Researcher: The target is the bacterial RNA-binding protein Hfq: MSKKINIQDVFLNHLRKKRIPMTVYLVNGVKIEGVIKGFDNFVIIMKDESQKMIYKHAISTIEPSEEILELEMN

The starting design is a 72-residue minibinder: SREEQREIADLFREKIAELERAARDNPRARAAVEELARAVEEWAGQPSPAEPGGVSLKTLFRLLWVSQALLN

Co-folded model of the target and the binder:
Amino acid sequence: MSKKINIQDVFLNHLRKKRIPMTVYLVNGVKIEGVIKGFDNFVIIMKDESQKMIYKHAISTIEPSEEILELEMN
Amino acid sequence: SREEQREIADLFREKIAELERAARDNPRARAAVEELARAVEEWAGQPSPAEPGGVSLKTLFRLLWVSQALLN
């Protein structure tokens, strides 16, 4: 394997590719719903009616709307 | 598959080692990472990744994000 796989990136990429809706709970108590459109090391881009940029450090948890039965390994 | 389950568990274990180092001076984060580690081992020992009544991947990722949030 020529690259180190990051499990959080696998998770986010799975939600992005499958267009699985999710709820992001922020540490300040805010709840954001939508579909992930992209991400990098610091932020996640989500869309519901509008696109939102969410700093990963502001996230308390991410709740996908569906059970995750398997993940593709890259 | 059991091979994929093992590979995913190994990726969680690598991340957990990183989080344990980051949490060394943060008792709340250490406790959260410890809970995640126990959940990963329970999940890895299940007959399938989606074992009814068992630990789910959603739970593993919830614990992971919570652990990370405590390190902010």
């Amino acid at each position: 394997m020529s690259k180190k796989i990051n499990i959080q990136d696998v998770f986010l990429n799975h939600l992005r590719k499958k267009r699985i809706p999710m709820t992001v709970y922020l540490v300040n108590g805010v709840k954001i719903e939508g579909v992930i459109k992209g991400f990098d090391n610091f932020v996640i881009i989500m869309k519901d009616e509008s696109q939102k940029m969410i700093y990963k450090h502001a996230i308390s948890t991410i709740e996908p709307s569906e059970e995750i039965l398997e993940l593709e390994m890259n | 598959s059991r091979e994929e389950q093992r590979e995913i568990a190994d990726l969680f274990r690598e991340k957990i080692a990183e989080l344990e180092r980051a949490a060394r001076d943060n008792p709340r984060a250490r406790a959260a990472v410890e809970e995640l580690a126990r959940a990963v081992e329970e999940w890895a020992g299940q007959p399938s990744p989606a074992e009814p009544g068992g630990v789910s991947l959603k739970t593993l990722f919830r614990l992971l994000w919570v652990s990370q949030a405590l390190l902010n």

Where do they meet?

Modeller: Every structure and binding outcome here is a model's prediction, not a measurement. The site on Hfq combines a helix bearing Ile7, Gln8, Phe11 and Leu12, a strand from Ser60 to Pro64, and loop residues including Ile5, Glu67, Ile68, Leu71 and Met73. The binder meets it with its first and third helices.

Researcher: Take the binder's third helix first. What about methionine in place of both Lys58 and Phe61?

Modeller: Predicted binding is weaker, so the starting design remains the running best. Lys58 forms a salt bridge with Hfq's Glu63 and a hydrogen bond to the backbone of Pro64, neither of which methionine can supply. Phe61 lies against the target's Ile7, Phe11 and Leu71, whereas Met61 reaches only Phe11. Either edit could be responsible.

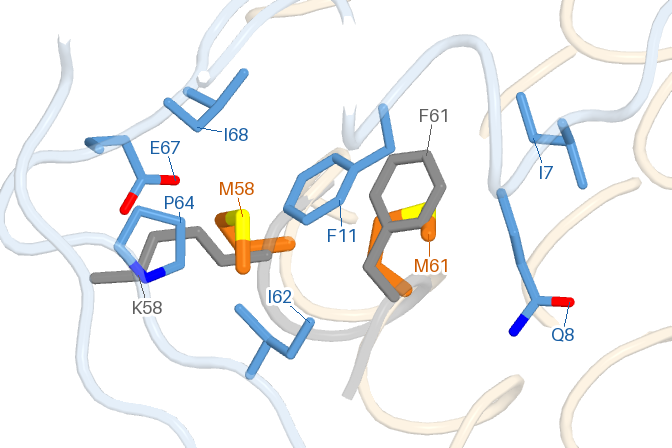
Methionines in place of Lys58 and Phe61 near Hfq's Ile7, Phe11 and Pro64, with old side chains gray, new ones orange and target residues blue. Each close-up shows one of several predicted models, with close polar atoms joined by dashes; the text follows the consensus of the predictions, so the two can differ.

Researcher: And lysine in place of Glu4 in the first helix, with asparagine in place of Gln68 in the third?

Modeller: That is a predicted gain, and it becomes the running best. Glu4 sits near Hfq's Glu70, while lysine removes that like-charge pairing and rests against Met73. The shorter Asn68 gives up a hydrogen bond to the target's Gln8. Relief of repulsion is a plausible cause, though the edits are not separated.

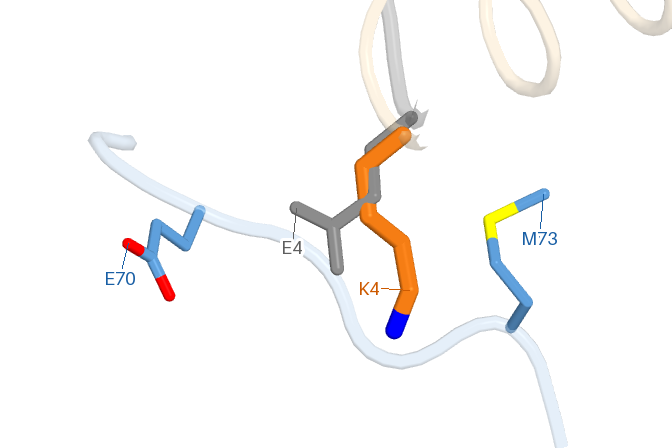
Lysine in place of Glu4, with Hfq's Glu70 and Met73.

Researcher: Next is tyrosine in place of Leu11 in the first helix, with glutamate in place of Asn68.

Modeller: By the model, this variant is far less likely to bind, and it is dropped. No reliable complex emerges. Leu11 nestles among Hfq's Ile5, Ile7 and Met73, where a rigid ring may fit poorly, but the new charge near the target's Gln8 could also matter.

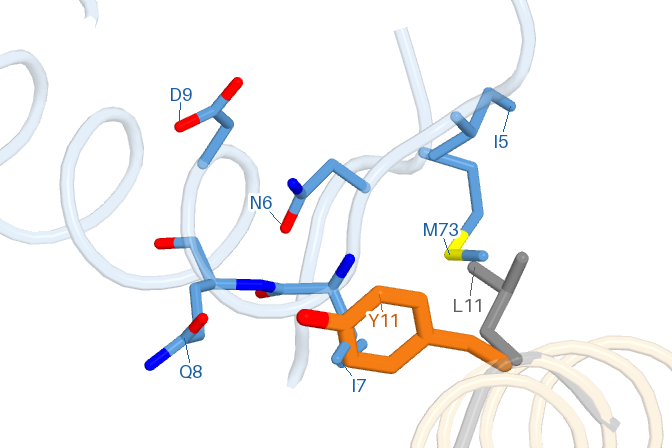
Tyrosine in place of Leu11, overlaid on the earlier pose beside Hfq's Ile5, Ile7 and Met73.

Researcher: What about arginine in place of Glu7 in the first helix and tryptophan in place of Leu64 in the third?

Modeller: The predicted loss is large, so neither is kept. Arg7 only grazes the target. Trp64 adds Hfq's Ile7 to leucine's contact with Gln8, but the binder's Lys15 loses Ile7 and its Trp65 loses the target's Leu12. The bulky ring may be displacing its neighbours.

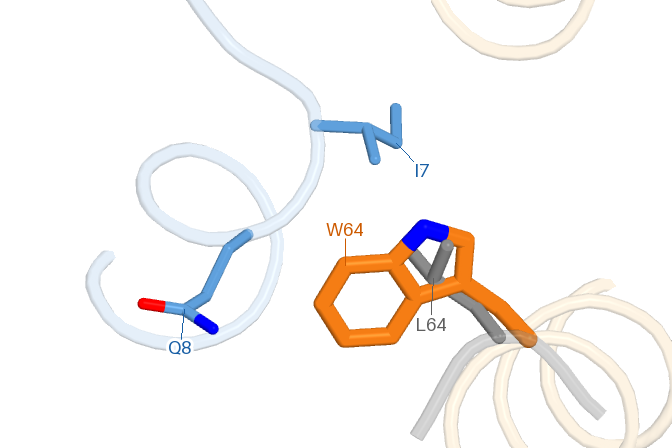
Tryptophan in place of Leu64, with Hfq's Ile7 and Gln8.

Researcher: Suppose we have glutamine in place of Glu7, alanine in place of Arg30, phenylalanine in place of Trp65 and glutamine in place of Asn72.

Modeller: Predicted binding is about the same, and the running best stands. In the third helix, Trp65 spans Hfq's Phe11, Leu12, Ile59, Thr61 and Ile62, while phenylalanine keeps just Phe11 and Ile62. The terminal Gln72 lacks asparagine's hydrogen bond to the backbone of the target's His57, though the binder's Asn68 gains one to Gln8. Position 7 stays peripheral, and position 30, in the second helix, has no lasting contact. A smaller aromatic seems tolerable at 65 in this combination.

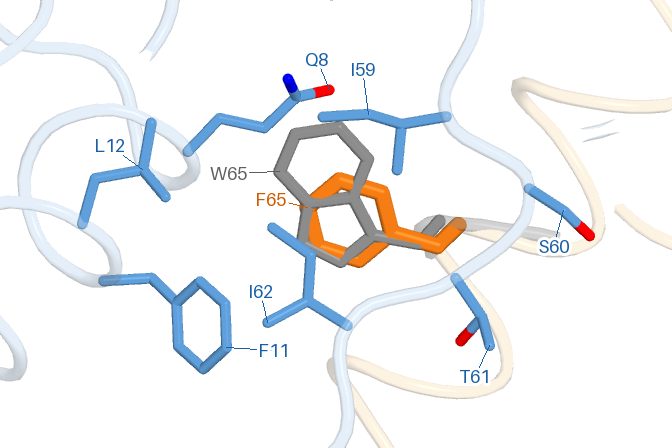
Phenylalanine in place of Trp65, with Hfq's Phe11, Leu12, Ile59, Thr61 and Ile62.

Researcher: How does arginine in place of Leu11 fare alone?

Modeller: Predicted binding is stronger, and this is the new running best. Arginine keeps leucine's contacts with Hfq's Ile5, Ile7 and Met73, and the binder's Glu7 now settles against Met73 too. Its hydrocarbon stem can presumably cover the patch while the charged tip stays in water. No new salt bridge appears, so the contacts explain the gain only partly.

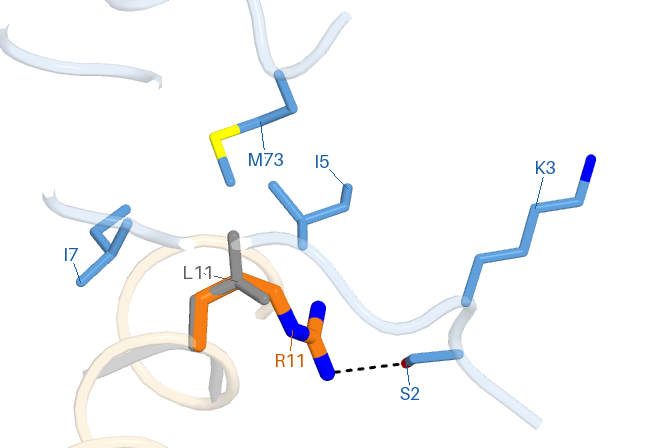
Arginine in place of Leu11, with Hfq's Ile5, Ile7 and Met73.

Researcher: And valine in place of Leu64?

Modeller: The prediction is essentially unchanged, so leucine stays. Both side chains rest on Hfq's Gln8. The binder's Lys15 and Trp65 pick up contacts with that glutamine, while its Ile8 loses the target's Leu71. A smaller aliphatic side chain appears sufficient here.

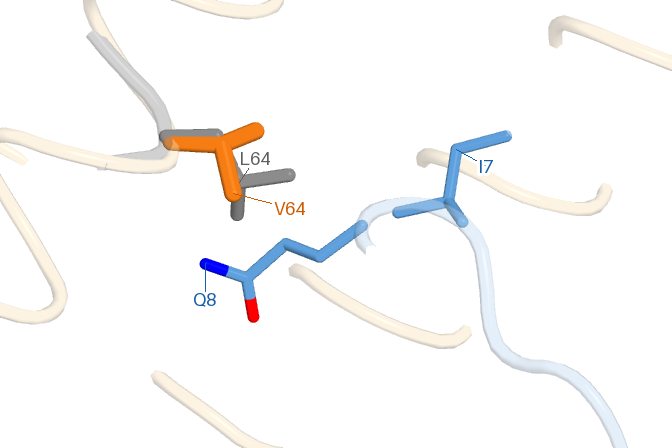
Valine in place of Leu64, with Hfq's Ile7 and Gln8.

Researcher: What happens with phenylalanine in place of Arg11, glutamate in place of Lys15, and isoleucine in place of both Ala50 and Leu64?

Modeller: Predicted binding is much weaker, and the variant is discarded. The ring at binder position 11 keeps Hfq's Ile7 and Met73 but misses Ile5. Glu15, in the first helix, still touches the target's Ile7. Ile50, in a loop, gains a firmer contact with Hfq's Leu69, and Ile64 adds Ile7. Extra hydrophobic contact evidently guarantees nothing, though no single edit can be blamed from this variant.

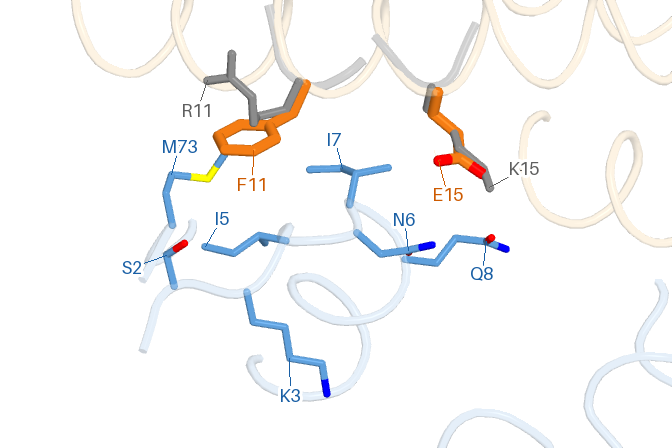
Phenylalanine in place of Arg11 and glutamate in place of Lys15, with Hfq's Ile5, Ile7, Gln8 and Met73.

Researcher: Consider aspartate in place of Ser56, in the loop before the third helix, and isoleucine in place of Phe61.

Modeller: This brings a large predicted loss and is not kept. The model cannot place the binder with confidence. Ser56 hydrogen-bonds to Hfq's Glu67, which aspartate would tend to repel. Phe61 in the running best spans the target's Ile7, Phe11, Ile68 and Leu71, a reach isoleucine probably lacks.

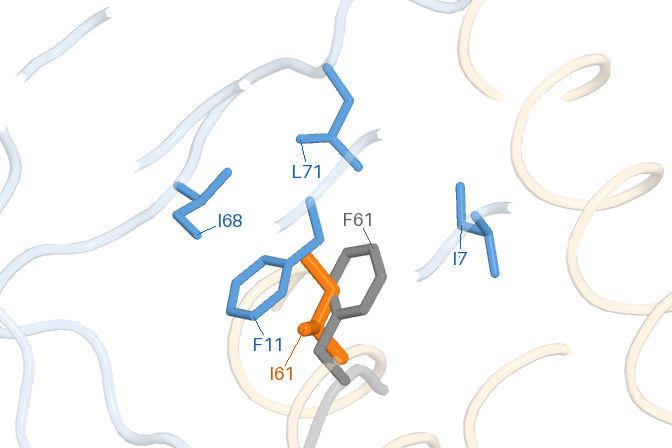
Isoleucine in place of Phe61, with Hfq's Ile7, Phe11, Ile68 and Leu71.

Researcher: What about phenylalanine in place of Arg11 by itself?

Modeller: The model makes binding far less likely, so arginine stays. There is no dependable docked structure, and this time the edit is isolated. Since leucine and arginine both fit among Hfq's Ile5, Ile7 and Met73, I infer that ring shape is the difficulty. That also fits the earlier tyrosine variant.

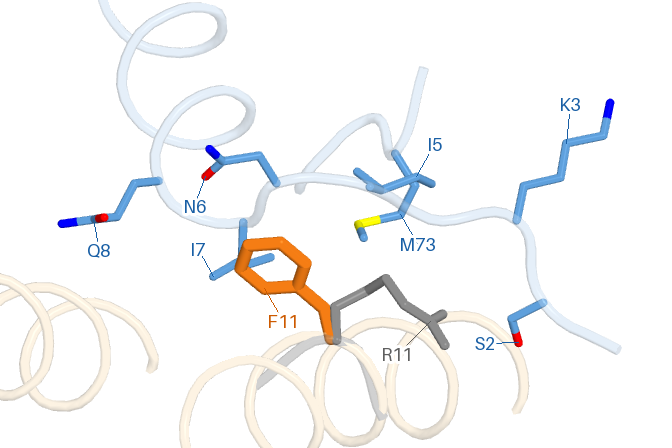
Phenylalanine in place of Arg11, superimposed on the earlier pose near Hfq's Ile5, Ile7 and Met73.

Researcher: And histidine in place of Phe61 by itself?

Modeller: Predicted binding is much weaker, and phenylalanine is retained. The binder's placement becomes uncertain. Histidine is a ring too, but smaller and polar, and Hfq's Ile7, Phe11, Ile68 and Leu71 offer no side-chain partners for its nitrogens. Burying them there is probably costly.

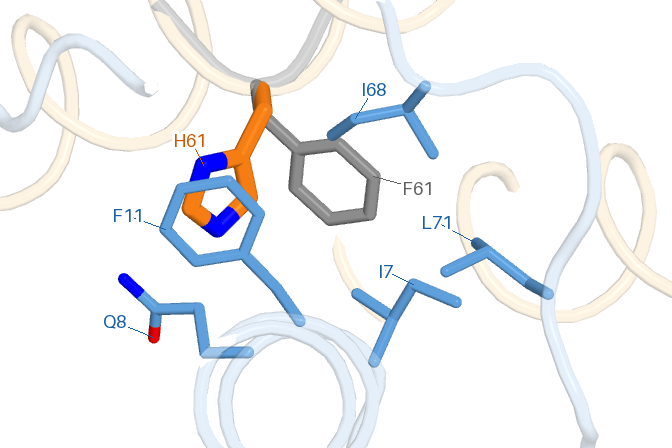
Histidine in place of Phe61, laid over the earlier pose with Hfq's Ile7, Phe11, Ile68 and Leu71.

Researcher: Now take methionine in place of Phe12, phenylalanine in place of Lys15, tryptophan in place of Phe61 and aspartate in place of Asn68.

Modeller: Together they give a large predicted loss and are set aside. No trustworthy arrangement is found. The binder's Phe12 and Lys15, both in the first helix, join Phe61 around Hfq's Ile7, so much of that residue's surroundings changes at once. Tryptophan may overfill the space, but the other edits, including the added charge, cloud that reading.

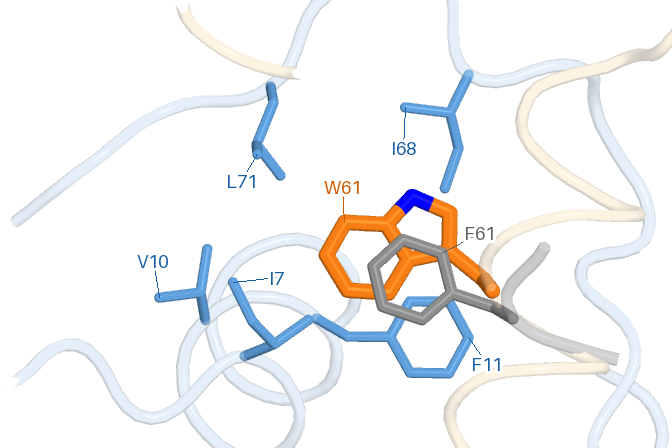
Tryptophan in place of Phe61, with Hfq's Ile7, Val10, Phe11, Ile68 and Leu71.

Researcher: What does arginine in place of Pro47 do?

Modeller: Predicted binding hardly moves, and proline stays. This binder loop position makes no persistent contact with Hfq as either residue, so the new charge has no evident partner.

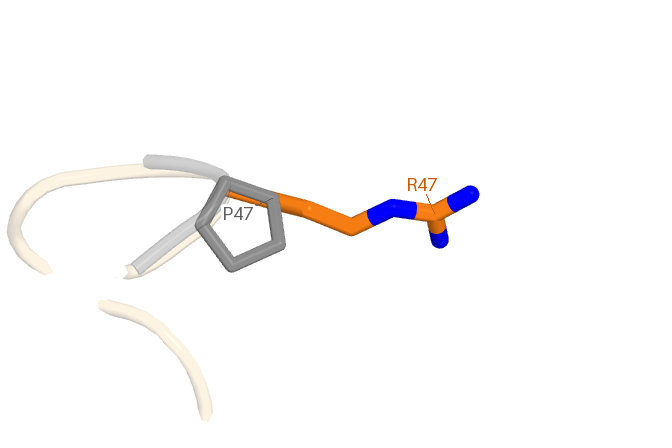
Arginine in place of Pro47, with no target residue near enough to be drawn.

Researcher: How about leucine in place of Arg11, with aspartate in place of each of Glu7, Phe61 and Asn68?

Modeller: This variant is far less likely to bind, by the model, and goes no further. Its position on Hfq is unresolved. Leucine at 11 is accommodated in the starting design, so I suspect Asp61, which would put a charge into the target's hydrophobic cluster. The aspartates near Hfq's Met73 and Gln8 may contribute.

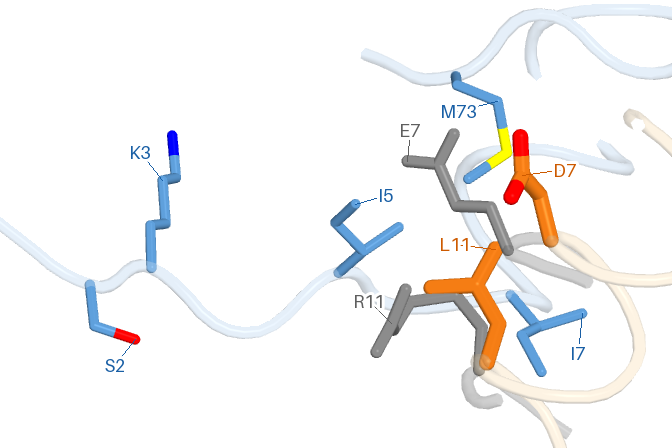
Leucine in place of Arg11 and aspartate in place of Glu7, with Hfq's Ile5, Ile7 and Met73.

Researcher: And leucine in place of Phe61, with threonine in place of the neighbouring Arg62?

Modeller: There is a large predicted loss, leaving the running best as it is. Leu61 touches Hfq's Phe11 and Pro64 but gives up Ile7, Ile68 and Leu71, and the binder's Lys58 loses its salt bridge to Glu63. Position 62 only brushes the target's strand either way. Hydrophobicity without the ring's breadth seems insufficient at 61, although threonine may share the blame.

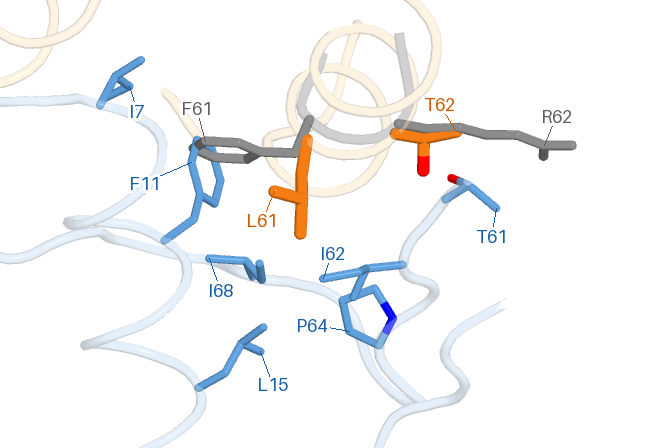
Leucine in place of Phe61 and threonine in place of Arg62, with Hfq's Ile7, Phe11, Thr61, Pro64 and Ile68.

Researcher: What about serine in place of both Glu7 and Lys58, and leucine in place of both Ile8 and Asn68?

Modeller: Predicted binding is far weaker, and none is carried forward. Ser58 hydrogen-bonds to the backbone of Hfq's Ile68 but forfeits lysine's contacts with Glu63, Pro64 and Glu67. Ser7 loosens against the target's Met73. Leu8, in the first helix, adds Hfq's Ile7 to Leu71 and Met73, and Leu68 leans on Gln8. Losing lysine's reach and charge beside an acidic stretch is a plausible, unisolated cause.

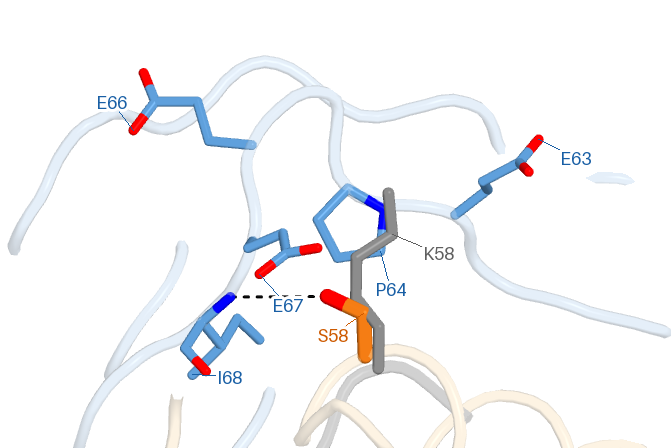
Serine in place of Lys58, with Hfq's Glu63, Pro64, Glu67 and Ile68.

Researcher: And lysine in place of both Arg11 and Arg62?

Modeller: That is a predicted loss, so both arginines stay. Lys11 keeps Hfq's Ile7 and Met73 but misses Ile5, and the binder's Lys58 loses the target's Ile68. Lys62 merely skims Hfq's Thr61 and Glu63. The charges are preserved, which suggests that side-chain shape matters.

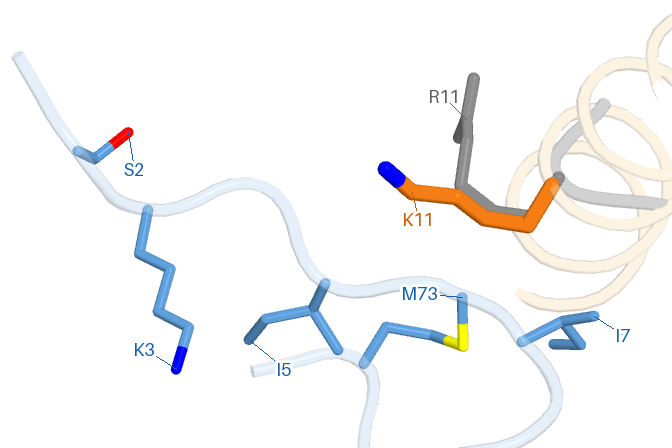
Lysine in place of Arg11, with Hfq's Ile5, Ile7 and Met73.

Researcher: Take valine in place of Arg11, asparagine in place of Asp25, glutamine in place of Ala32 and serine in place of Ala69.

Modeller: Predicted binding is stronger, making this the running best. Val11 holds Hfq's Ile5, Ile7 and Met73, so that position needs no charge. Asn25, in a loop, and Gln32, in the second helix, stay clear of the target. Ser69, in the third helix, rests on Hfq's Ser60 as alanine does. New hydrogen bonds join the backbones of binder residues Arg62 and Val66 to the target's Thr61 and Ser60, respectively. Better seating against the strand may explain the gain, but no one edit earns the credit.

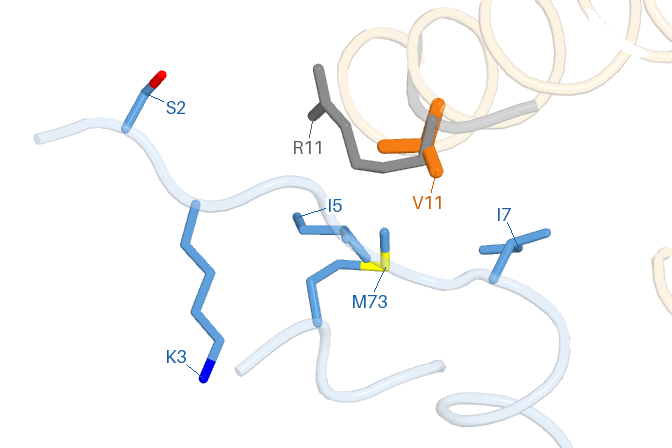
Valine in place of Arg11, with Hfq's Ile5, Ile7 and Met73.

Researcher: What about arginine in place of both Lys4 and Trp65, threonine in place of Val11 and valine in place of Lys58?

Modeller: The predicted loss is large, and the variant is dropped. The model settles on no credible complex. Arg65 would bring charge to Hfq's Phe11, Leu12, Ile59 and Ile62, and Val58 cannot make lysine's hydrogen bond to the Pro64 backbone. Thr11 adds a hydroxyl at a nonpolar patch, while position 4 is peripheral by now. Several causes are possible.

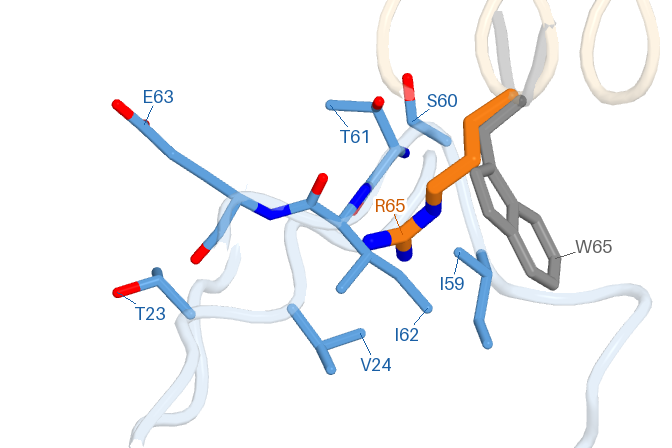
Arginine in place of Trp65, set onto the earlier pose with Hfq's Ile59, Ser60, Thr61 and Ile62.

Researcher: Which design is best overall?

Modeller: The one carrying Lys4, Val11, Asn25, Gln32, Asn68 and Ser69. Its predicted binding is far stronger than the starting design's, and its modelled interface is confident.

Its sequence is: SREKQREIADVFREKIAELERAARNNPRARAQVEELARAVEEWAGQPSPAEPGGVSLKTLFRLLWVSNSLLN

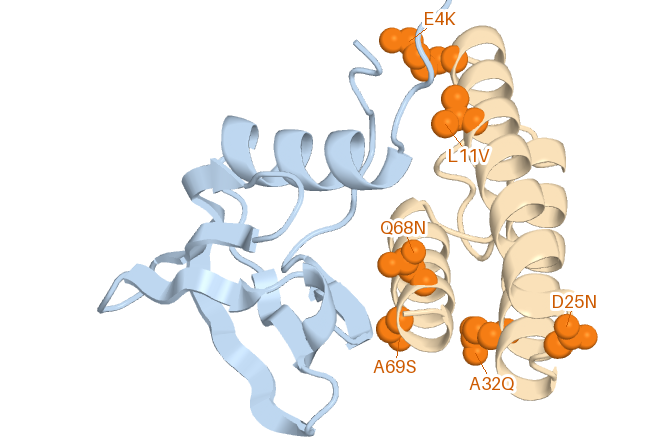
The final complex, with Hfq pale blue, the binder pale orange and side chains that differ from the start as orange spheres.

Researcher: So what does this target want from a binder?

Modeller: The predictions favor a hydrophobic core with polar contacts around it. At its centre, the binder's Phe61 bridges Hfq's Ile7, Phe11, Ile68 and Leu71. Every variant replacing it loses predicted binding, though only histidine appears alone. Binder residues Ile8, Phe12 and Leu57 extend that packing, and position 65 seems to suit an aromatic against the target's helix and strand.

At binder position 11, the model favors covering Hfq's Ile5, Ile7 and Met73 together, as valine, arginine and leucine do. Position 64 accepts leucine or valine. At the edge, the favored designs keep the binder's Lys58 and Ser56 along the target's stretch from Glu63 to Glu67, and its third helix close to the strand.

The predictions argue against an aromatic ring at binder position 11 and a polar side chain at 61. More tentatively, since these come only in combinations, they disfavor shortening Lys58, bulk at 64, charge at 65, and acidic side chains facing Hfq's Glu67 or Glu70.